# Designing a minibinder for a Treponema toxin

Our target is a toxin, or possibly one domain of it, from an unclassified Treponema.

Target sequence: MNEEQSIRDYLIKVKKALKNPKNVYFVPRTKNTRELVALGLSVADVMRIILRLEPRDYYAGPEKVRDGTPGAVMIFHRPYGSMILYIKLVLLIVDGVERVKILSFHEEGQHE

Starting binder sequence: MSLRELIEKIERGEAESDEELDAMMLAMSYLNAIGYPGFDPDFLAAGDDDDDDDDDEDYEEFRSMSEEDFDEYLRRFLERR

Folding the sequences together gives this model.
């Protein structure tokens, strides 16, 4: 109950931030961009998938942001067709504004 | 669509299509990588990342791109939609 509520609260904040694209950052990593091409997904698709995350998709976290910025890191595993997506998010809270970094978005197990 | 047009759309926070949204998000990543003034001071590599992907060469590649190079990169990416 308390853990599920914490995950639900996290997702509420993430989804609120996604309403304004200026609050969303897709980290420029070779893996992230190549994976989108391989999956045939746009960045808009990524945002729509994240908007549908539920507490049952939770895999790991929260972890503190290592540079001390207020926020939390969480990892989700989301079924997508015949695969499972690995989604790593950083929720940042700066001056009361929720912002989201998408650190990882790829097929689970691609890295090992 | 060009980086200059995208900067104006990013400042307004408005995307009229999925194509515009993709373009704006990639442009923000590029502008962040090259240190463009006036864009998000919170974009930092804050939020240490223990992901086991060590092929982060896109960030350095973006830093070496001219605006024309980025426009071409963006065009090729959007053609995959």

Every structure and every verdict on binding here comes from computation, not from experiment.

## Trial 1: D48A

We begin with D48A, in a long run of aspartates at the binder's helix 4. The starting design has no reliable placement on the target, so we cannot say what Asp48 touches.

The predicted effect on binding is favorable. The binder now finds a pose, with Ala48 just brushing the target's Asp67 and Lys101. Removing a negative charge near Asp67 may relieve repulsion. This variant becomes the template, the best design so far, on which we make the next mutation.

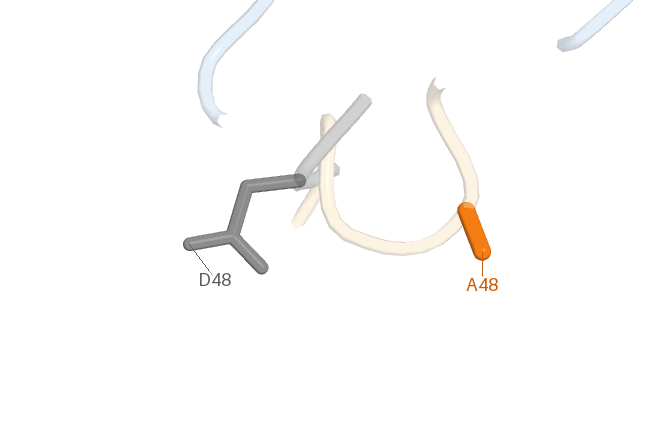
D48A, with the old binder laid onto the new pose; old side chains are gray, new ones orange and target residues blue, though none is close enough to draw here. Here and below, any dashes link polar atoms that lie close in one sampled model; the description keeps to bonds found in a majority of the models.

## Trial 2: L44Q

Leu44, in the binder's helix 3, rests against the target's Tyr25, and its backbone hydrogen-bonds to Lys101.

For the L44Q variant, predicted binding persists essentially unchanged. Glutamine keeps the backbone bond but gives up Tyr25, while binder Asp58 gains contact with the target's Thr30, perhaps compensating. We keep the template.

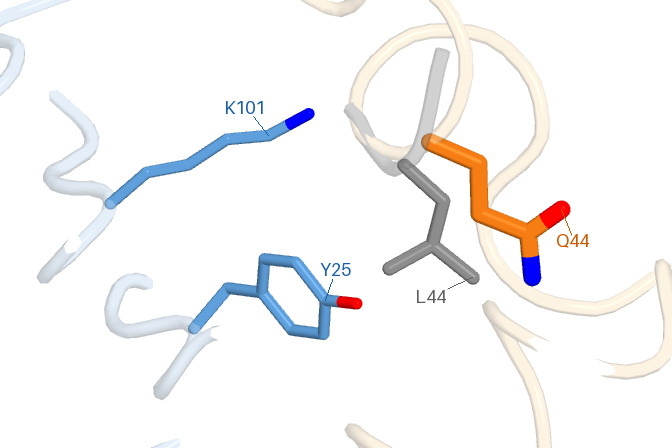
L44Q beside the target's Tyr25 and Lys101.

## Trial 3: E11W/R80W

Now we introduce two tryptophans. Binder Glu11, in helix 1, grazes the target's Lys22, and Arg80, in the binder's tail, lies against the target's Val37.

Predicted affinity worsens, and the complex no longer has a dependable pose. A bulky ring may be hard to accommodate at either site, but we cannot tell which mutation is responsible. Neither is kept.

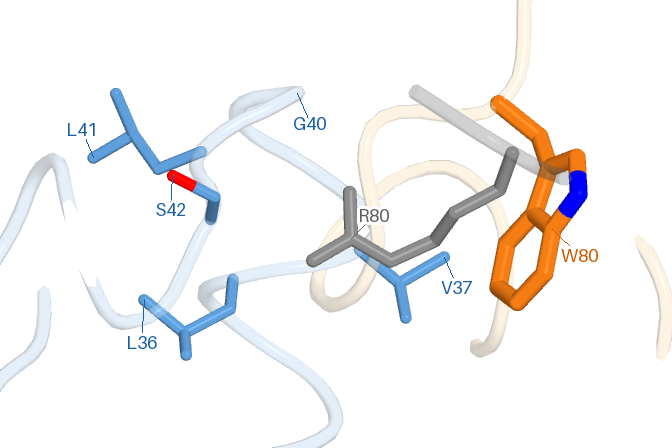
R80W, with the variant laid onto the earlier pose, near the target's Leu36, Val37 and Leu41.

## Trial 4: D50E/D51Y

Back in the binder's helix 4, Asp50 leans on the target's Arg66 and hydrogen-bonds to its backbone. Asp51 forms a salt bridge with the target's Arg29.

The predicted outlook for binding is positive. Glu50 keeps the backbone bond, adds a salt bridge to Arg66 and reaches the target's Val65 and Val90. Tyr51 trades its salt bridge for contact with the target's Val27, Leu103 and Lys101, also hydrogen-bonding to that lysine. Glutamate's extra reach and tyrosine's hydroxyl-tipped ring both plausibly help, though we cannot divide the credit. The pair enters the template.

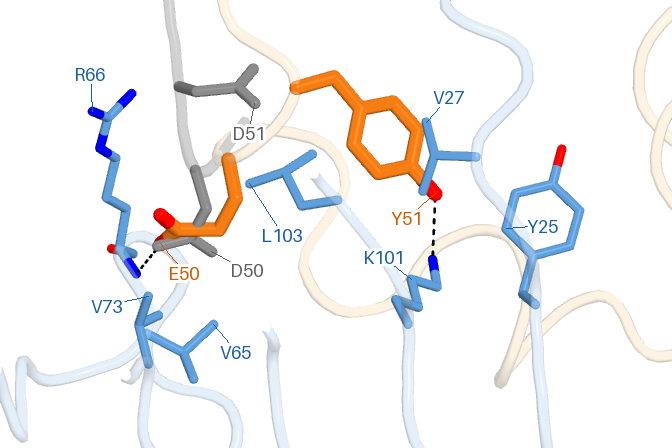
D50E/D51Y among the target's Val27, Val65, Arg66, Lys101 and Leu103.

## Trial 5: D42E

Asp42, in the binder's helix 3, sits close to another negative charge, the target's Asp95.

The computed effect of D42E is neutral. Glutamate leaves that like-charge pairing in place. Elsewhere, binder Asp53 gains salt bridges to the target's Arg66 and Lys88, and binder Met24 loses the target's Pro21, with no net benefit. The template stays.

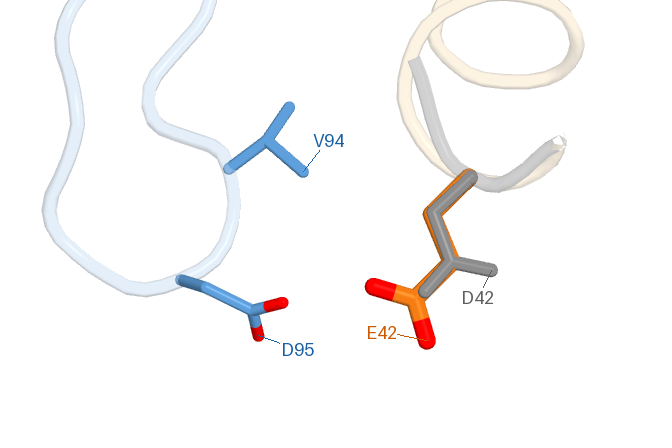
D42E near the target's Val94 and Asp95.

## Trial 6: F43Y/D58T

Binder Phe43, in helix 3, nestles among the target's Asn23, Val24, Tyr25, Leu92, Arg99 and Lys101, with a backbone hydrogen bond to Lys101. Binder Asp58, in a loop, touches the target's Pro28 and Arg29 and hydrogen-bonds to Thr33.

For this variant, binding is predicted to deteriorate. Tyr43 retains only Arg99, while Thr58 keeps Pro28 and shifts its hydrogen bond to Thr30. The added hydroxyl may not fit the phenylalanine's pocket, but the second mutation could also contribute. We discard both.

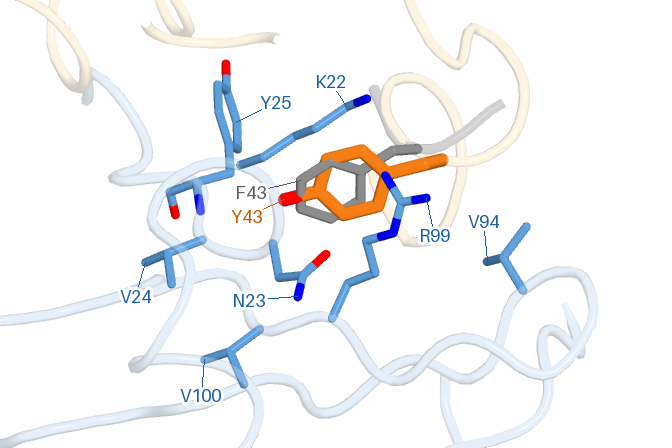
F43Y with the target's Asn23, Val24, Tyr25 and Arg99.

## Trial 7: K9R/L78A

These mutations fall in the binder's helices 1 and 6, where neither Lys9 nor Leu78 has lasting contact with the target.

Predicted affinity is maintained. The replacements also stay clear of the target, which probably explains the indifference, even though binder Met28 loses touch with the target's Lys22. The template is unchanged.

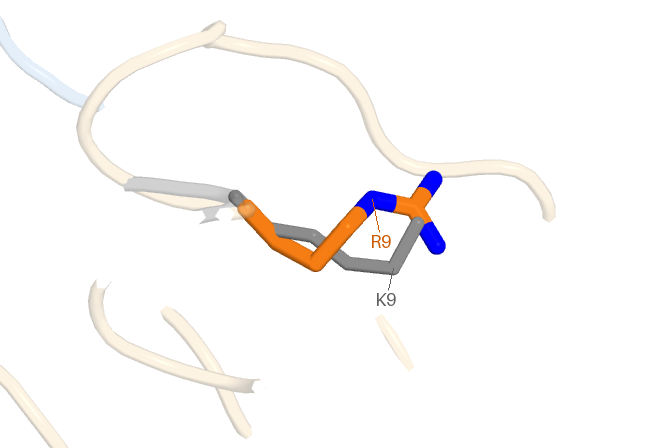
K9R, with no target residue near enough to draw.

## Trial 8: M25F

Met25, in the binder's helix 2, fits against a hydrophobic patch formed by the target's Pro21, Val24 and Val43.

The modelled outlook for M25F is negative. Phenylalanine keeps those partners and adds the target's Met47, but binder Ile10 comes away from the target's Lys22. The rigid ring may displace neighboring parts of the binder, so an extra contact need not be a gain. Methionine stays.

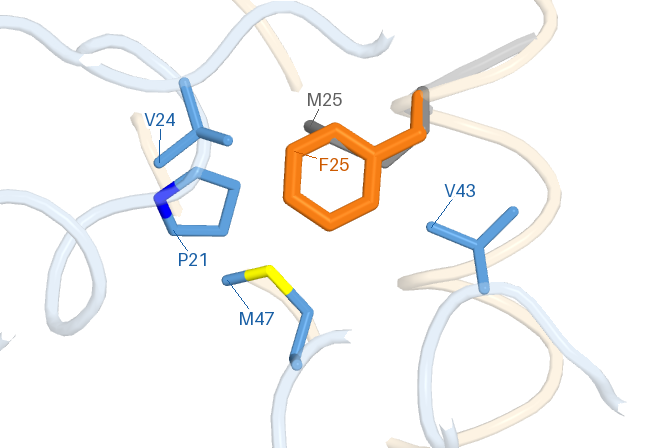
M25F against the target's Pro21, Val24, Val43 and Met47.

## Trial 9: G13S/D49K

Gly13, in a binder loop, skims the target's Asn20 and Pro21. Asp49, in the binder's helix 4, lies along the target's Arg66 and makes a backbone hydrogen bond with it.

The predicted effect is detrimental. Ser13 meets the target's Lys22, which loses binder Ile10 and Met28. Lys49 leaves Arg66 for the target's Asp67. Repulsion between lysine and arginine is one possibility and crowding by serine another; this trial cannot separate them. Neither goes forward.

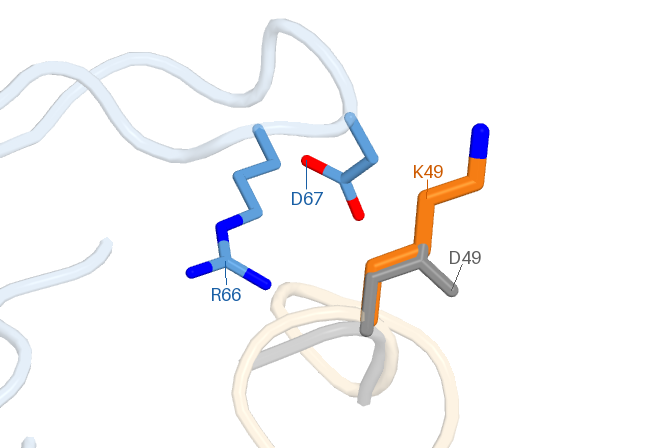
D49K beside the target's Arg66 and Asp67.

## Trial 10: D22M

Asp22, in the binder's helix 2, touches the target's Ser42 and Val43 and hydrogen-bonds to the backbone of Val43 and Ala44.

For D22M, predicted binding deteriorates sharply, and no trustworthy pose remains. Val43 and Ala44 begin a target helix, where backbone NH groups are left exposed. Aspartate probably caps that helix, which methionine cannot do. We retain Asp22.

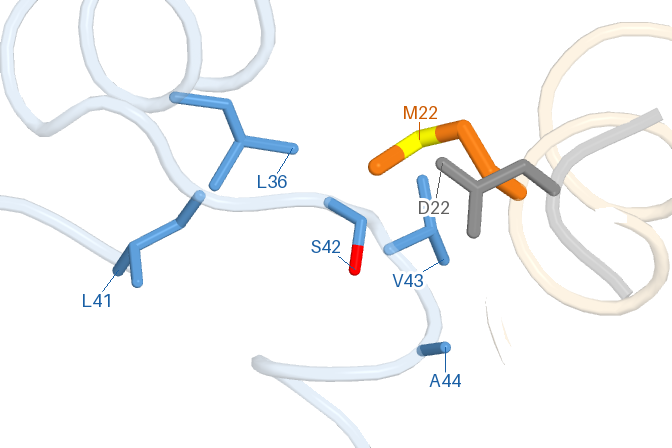
D22M, with the variant laid onto the earlier pose, near the target's Ser42, Val43 and Ala44.

## Trial 11: R80L

We return to binder Arg80, which in the current template only glances off the target's Val37.

With R80L, computed affinity holds about steady. Leucine makes the same faint contact, suggesting that this peripheral position has little need of its charge. The template stands.

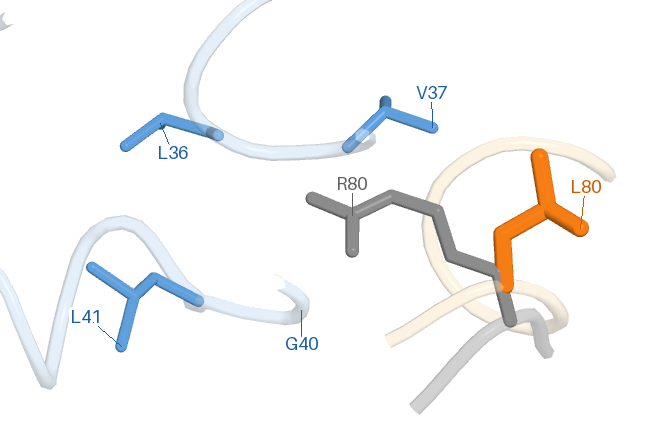
R80L near the target's Leu36, Val37 and Leu41.

## Trial 12: A46M

Ala46, in a binder loop, sits against the target's Leu92, and its backbone hydrogen-bonds to Lys101.

The predicted outlook for A46M is unfavorable. Methionine keeps both interactions and extends to the target's Thr69 and Val94, yet binder Ile10 again loses the target's Lys22. Perhaps the longer side chain shifts the whole binder. We keep alanine.

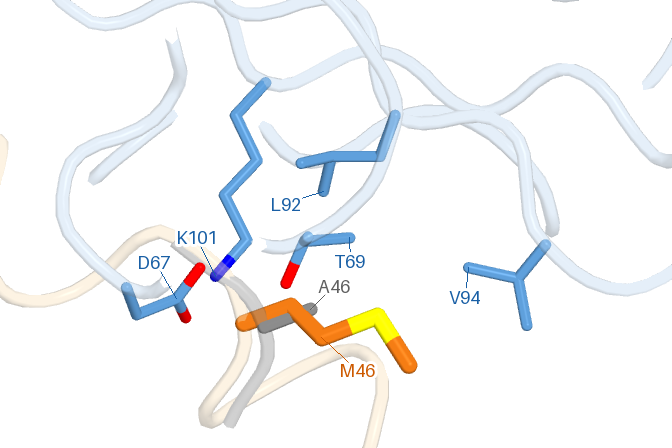
A46M among the target's Thr69, Leu92, Val94 and Lys101.

## Trial 13: A46R/Y51L

Here binder Ala46, next to the target's Leu92, changes together with binder Tyr51, which covers the target's Val27, Lys101 and Leu103 and hydrogen-bonds to Lys101.

The modelled effect on binding is detrimental. Arg46 keeps its backbone bond to Lys101 but exchanges Leu92 for the target's Thr69. Leu51 reaches only Val27, lacking tyrosine's length and hydroxyl. Either change could be costly, although the result fits a preference for a small residue at 46. Both are dropped.

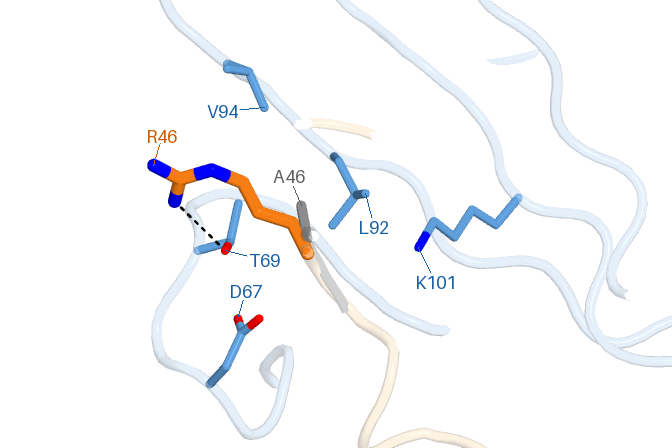
A46R with the target's Asp67, Thr69, Leu92 and Lys101.

## Trial 14: F43M

This time binder Phe43 changes alone, in its pocket between the target's Asn23–Tyr25 stretch and Leu92, Arg99 and Lys101.

For F43M, we expect weaker binding. Methionine holds Tyr25, Arg99 and the backbone bond to Lys101 but lets go of the rest, and binder Asn32 loses its hydrogen bond to Tyr25. Taken with the tyrosine variant, this suggests the pocket suits a flat, nonpolar ring. Phenylalanine remains.

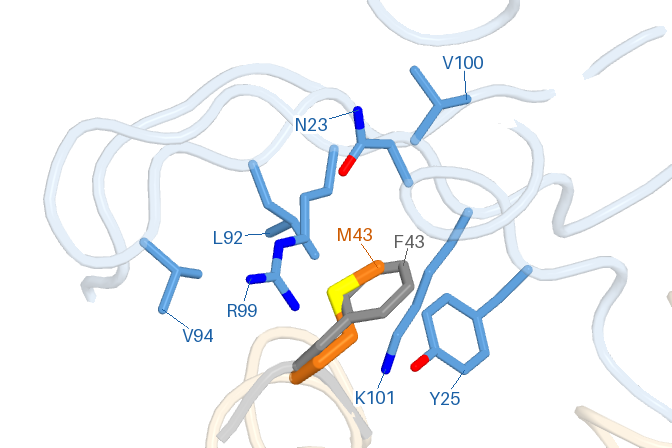
F43M among the target's Asn23, Tyr25, Leu92, Arg99 and Lys101.

## Trial 15: I10E

Ile10, in the binder's helix 1, rests on the target's Lys22.

With I10E, predicted affinity falls steeply, and the binder can no longer be placed with confidence. You might expect glutamate to pair with lysine, but isoleucine may serve as a nonpolar surface for the lysine's carbon chain, or support the binder's own fold. The lone contact does not explain so large a loss. Isoleucine stays.

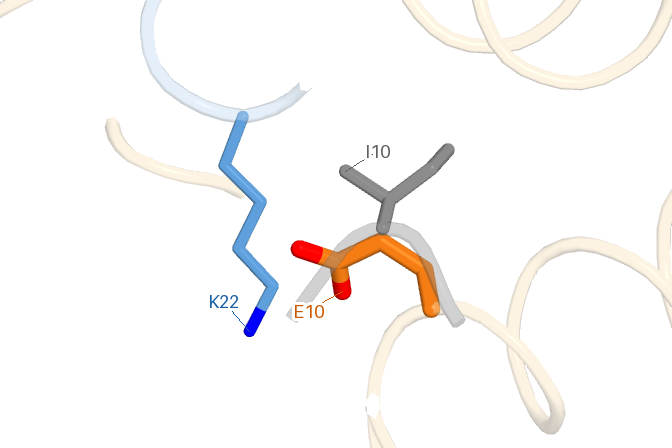
I10E beside the target's Lys22.

## Trial 16: G13F

Next, binder Gly13 changes alone, in the loop that passes lightly over the target's Asn20 and Pro21.

The computed outlook for G13F is negative. The ring meets the target's Lys19 and Pro21, but binder Leu21 loses Pro21, and binder Asp58 loses the target's Pro28 and Thr33. As with serine, this loop may need glycine's small size or backbone freedom. We leave the template alone.

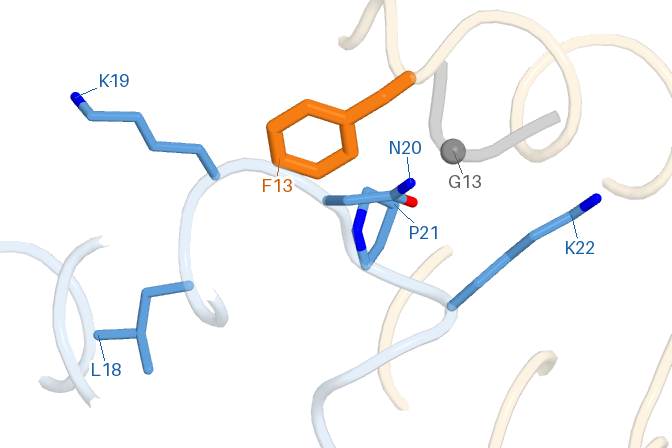
G13F near the target's Lys19, Asn20, Pro21 and Lys22.

## Trial 17: S29V

Ser29, in the binder's helix 2, hydrogen-bonds to the backbone of the target's Phe26 and touches Pro28.

The predicted effect of S29V is strongly favorable. Valine gives up the hydrogen bond but fits against both Tyr25 and Pro28 of the target. Binder Asp56 and Asp58 also gain backbone-to-backbone hydrogen bonds with the target's Thr30 and Pro28, respectively, though some contacts elsewhere lapse. A small hydrophobic side chain probably fills this spot better and may help the binder's loop settle. This becomes the template.

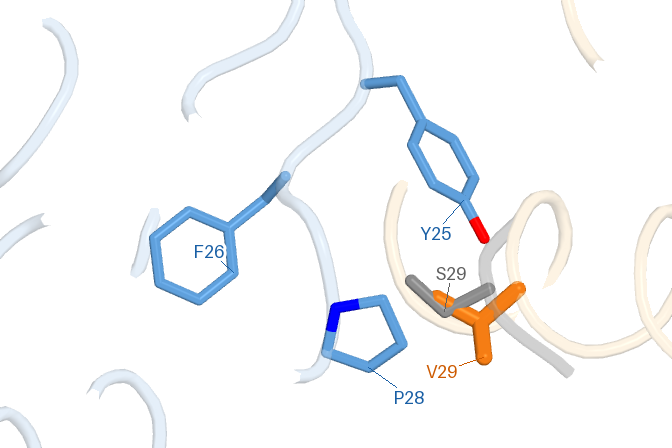
S29V with the target's Tyr25, Phe26 and Pro28.

## The resulting design

The best design overall carries S29V/D48A/D50E/D51Y. It has a confidently modelled interface and is predicted to bind far better than the start.

Final binder sequence: MSLRELIEKIERGEAESDEELDAMMLAMVYLNAIGYPGFDPDFLAAGADEYDDDDDEDYEEFRSMSEEDFDEYLRRFLERR

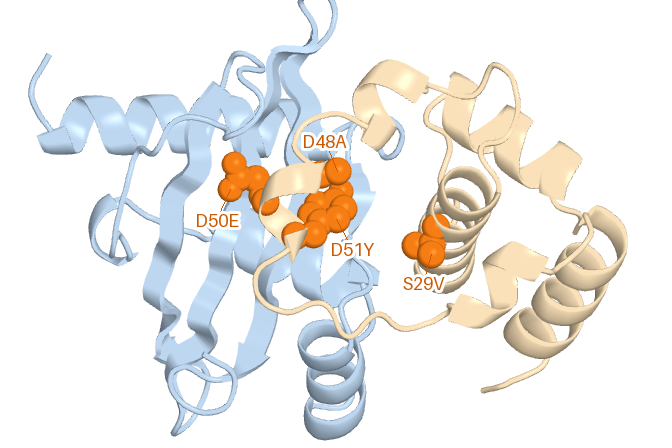
The final complex, target pale blue and binder pale orange, with the changed side chains as orange spheres.

## What this target wants

The predictions favor closely fitted nonpolar side chains around the target's Pro21–Pro28 stretch. On the binder, that means isoleucine at 10, flexible methionine at 25, valine at 29 and phenylalanine at 43, whose pocket extends to the target's Leu92 and Arg99.

They also favor well-placed polar anchors. Binder Asp22 suits the start of the target's Val43 helix, and the binder's backbone at 43, 44 and 46 holds the target's Lys101. Binder Glu50 and Tyr51, favored as a pair, engage the target's Arg66 and Lys101, while alanine is preferred to aspartate at binder position 48.

What the predictions discourage is extra bulk at binder positions 13, 25 and 46, a negative charge at 10, and replacing Asp22 or Phe43. Several larger side chains touch more of the target and still fare worse, so judge each mutation by what happens across the whole interface.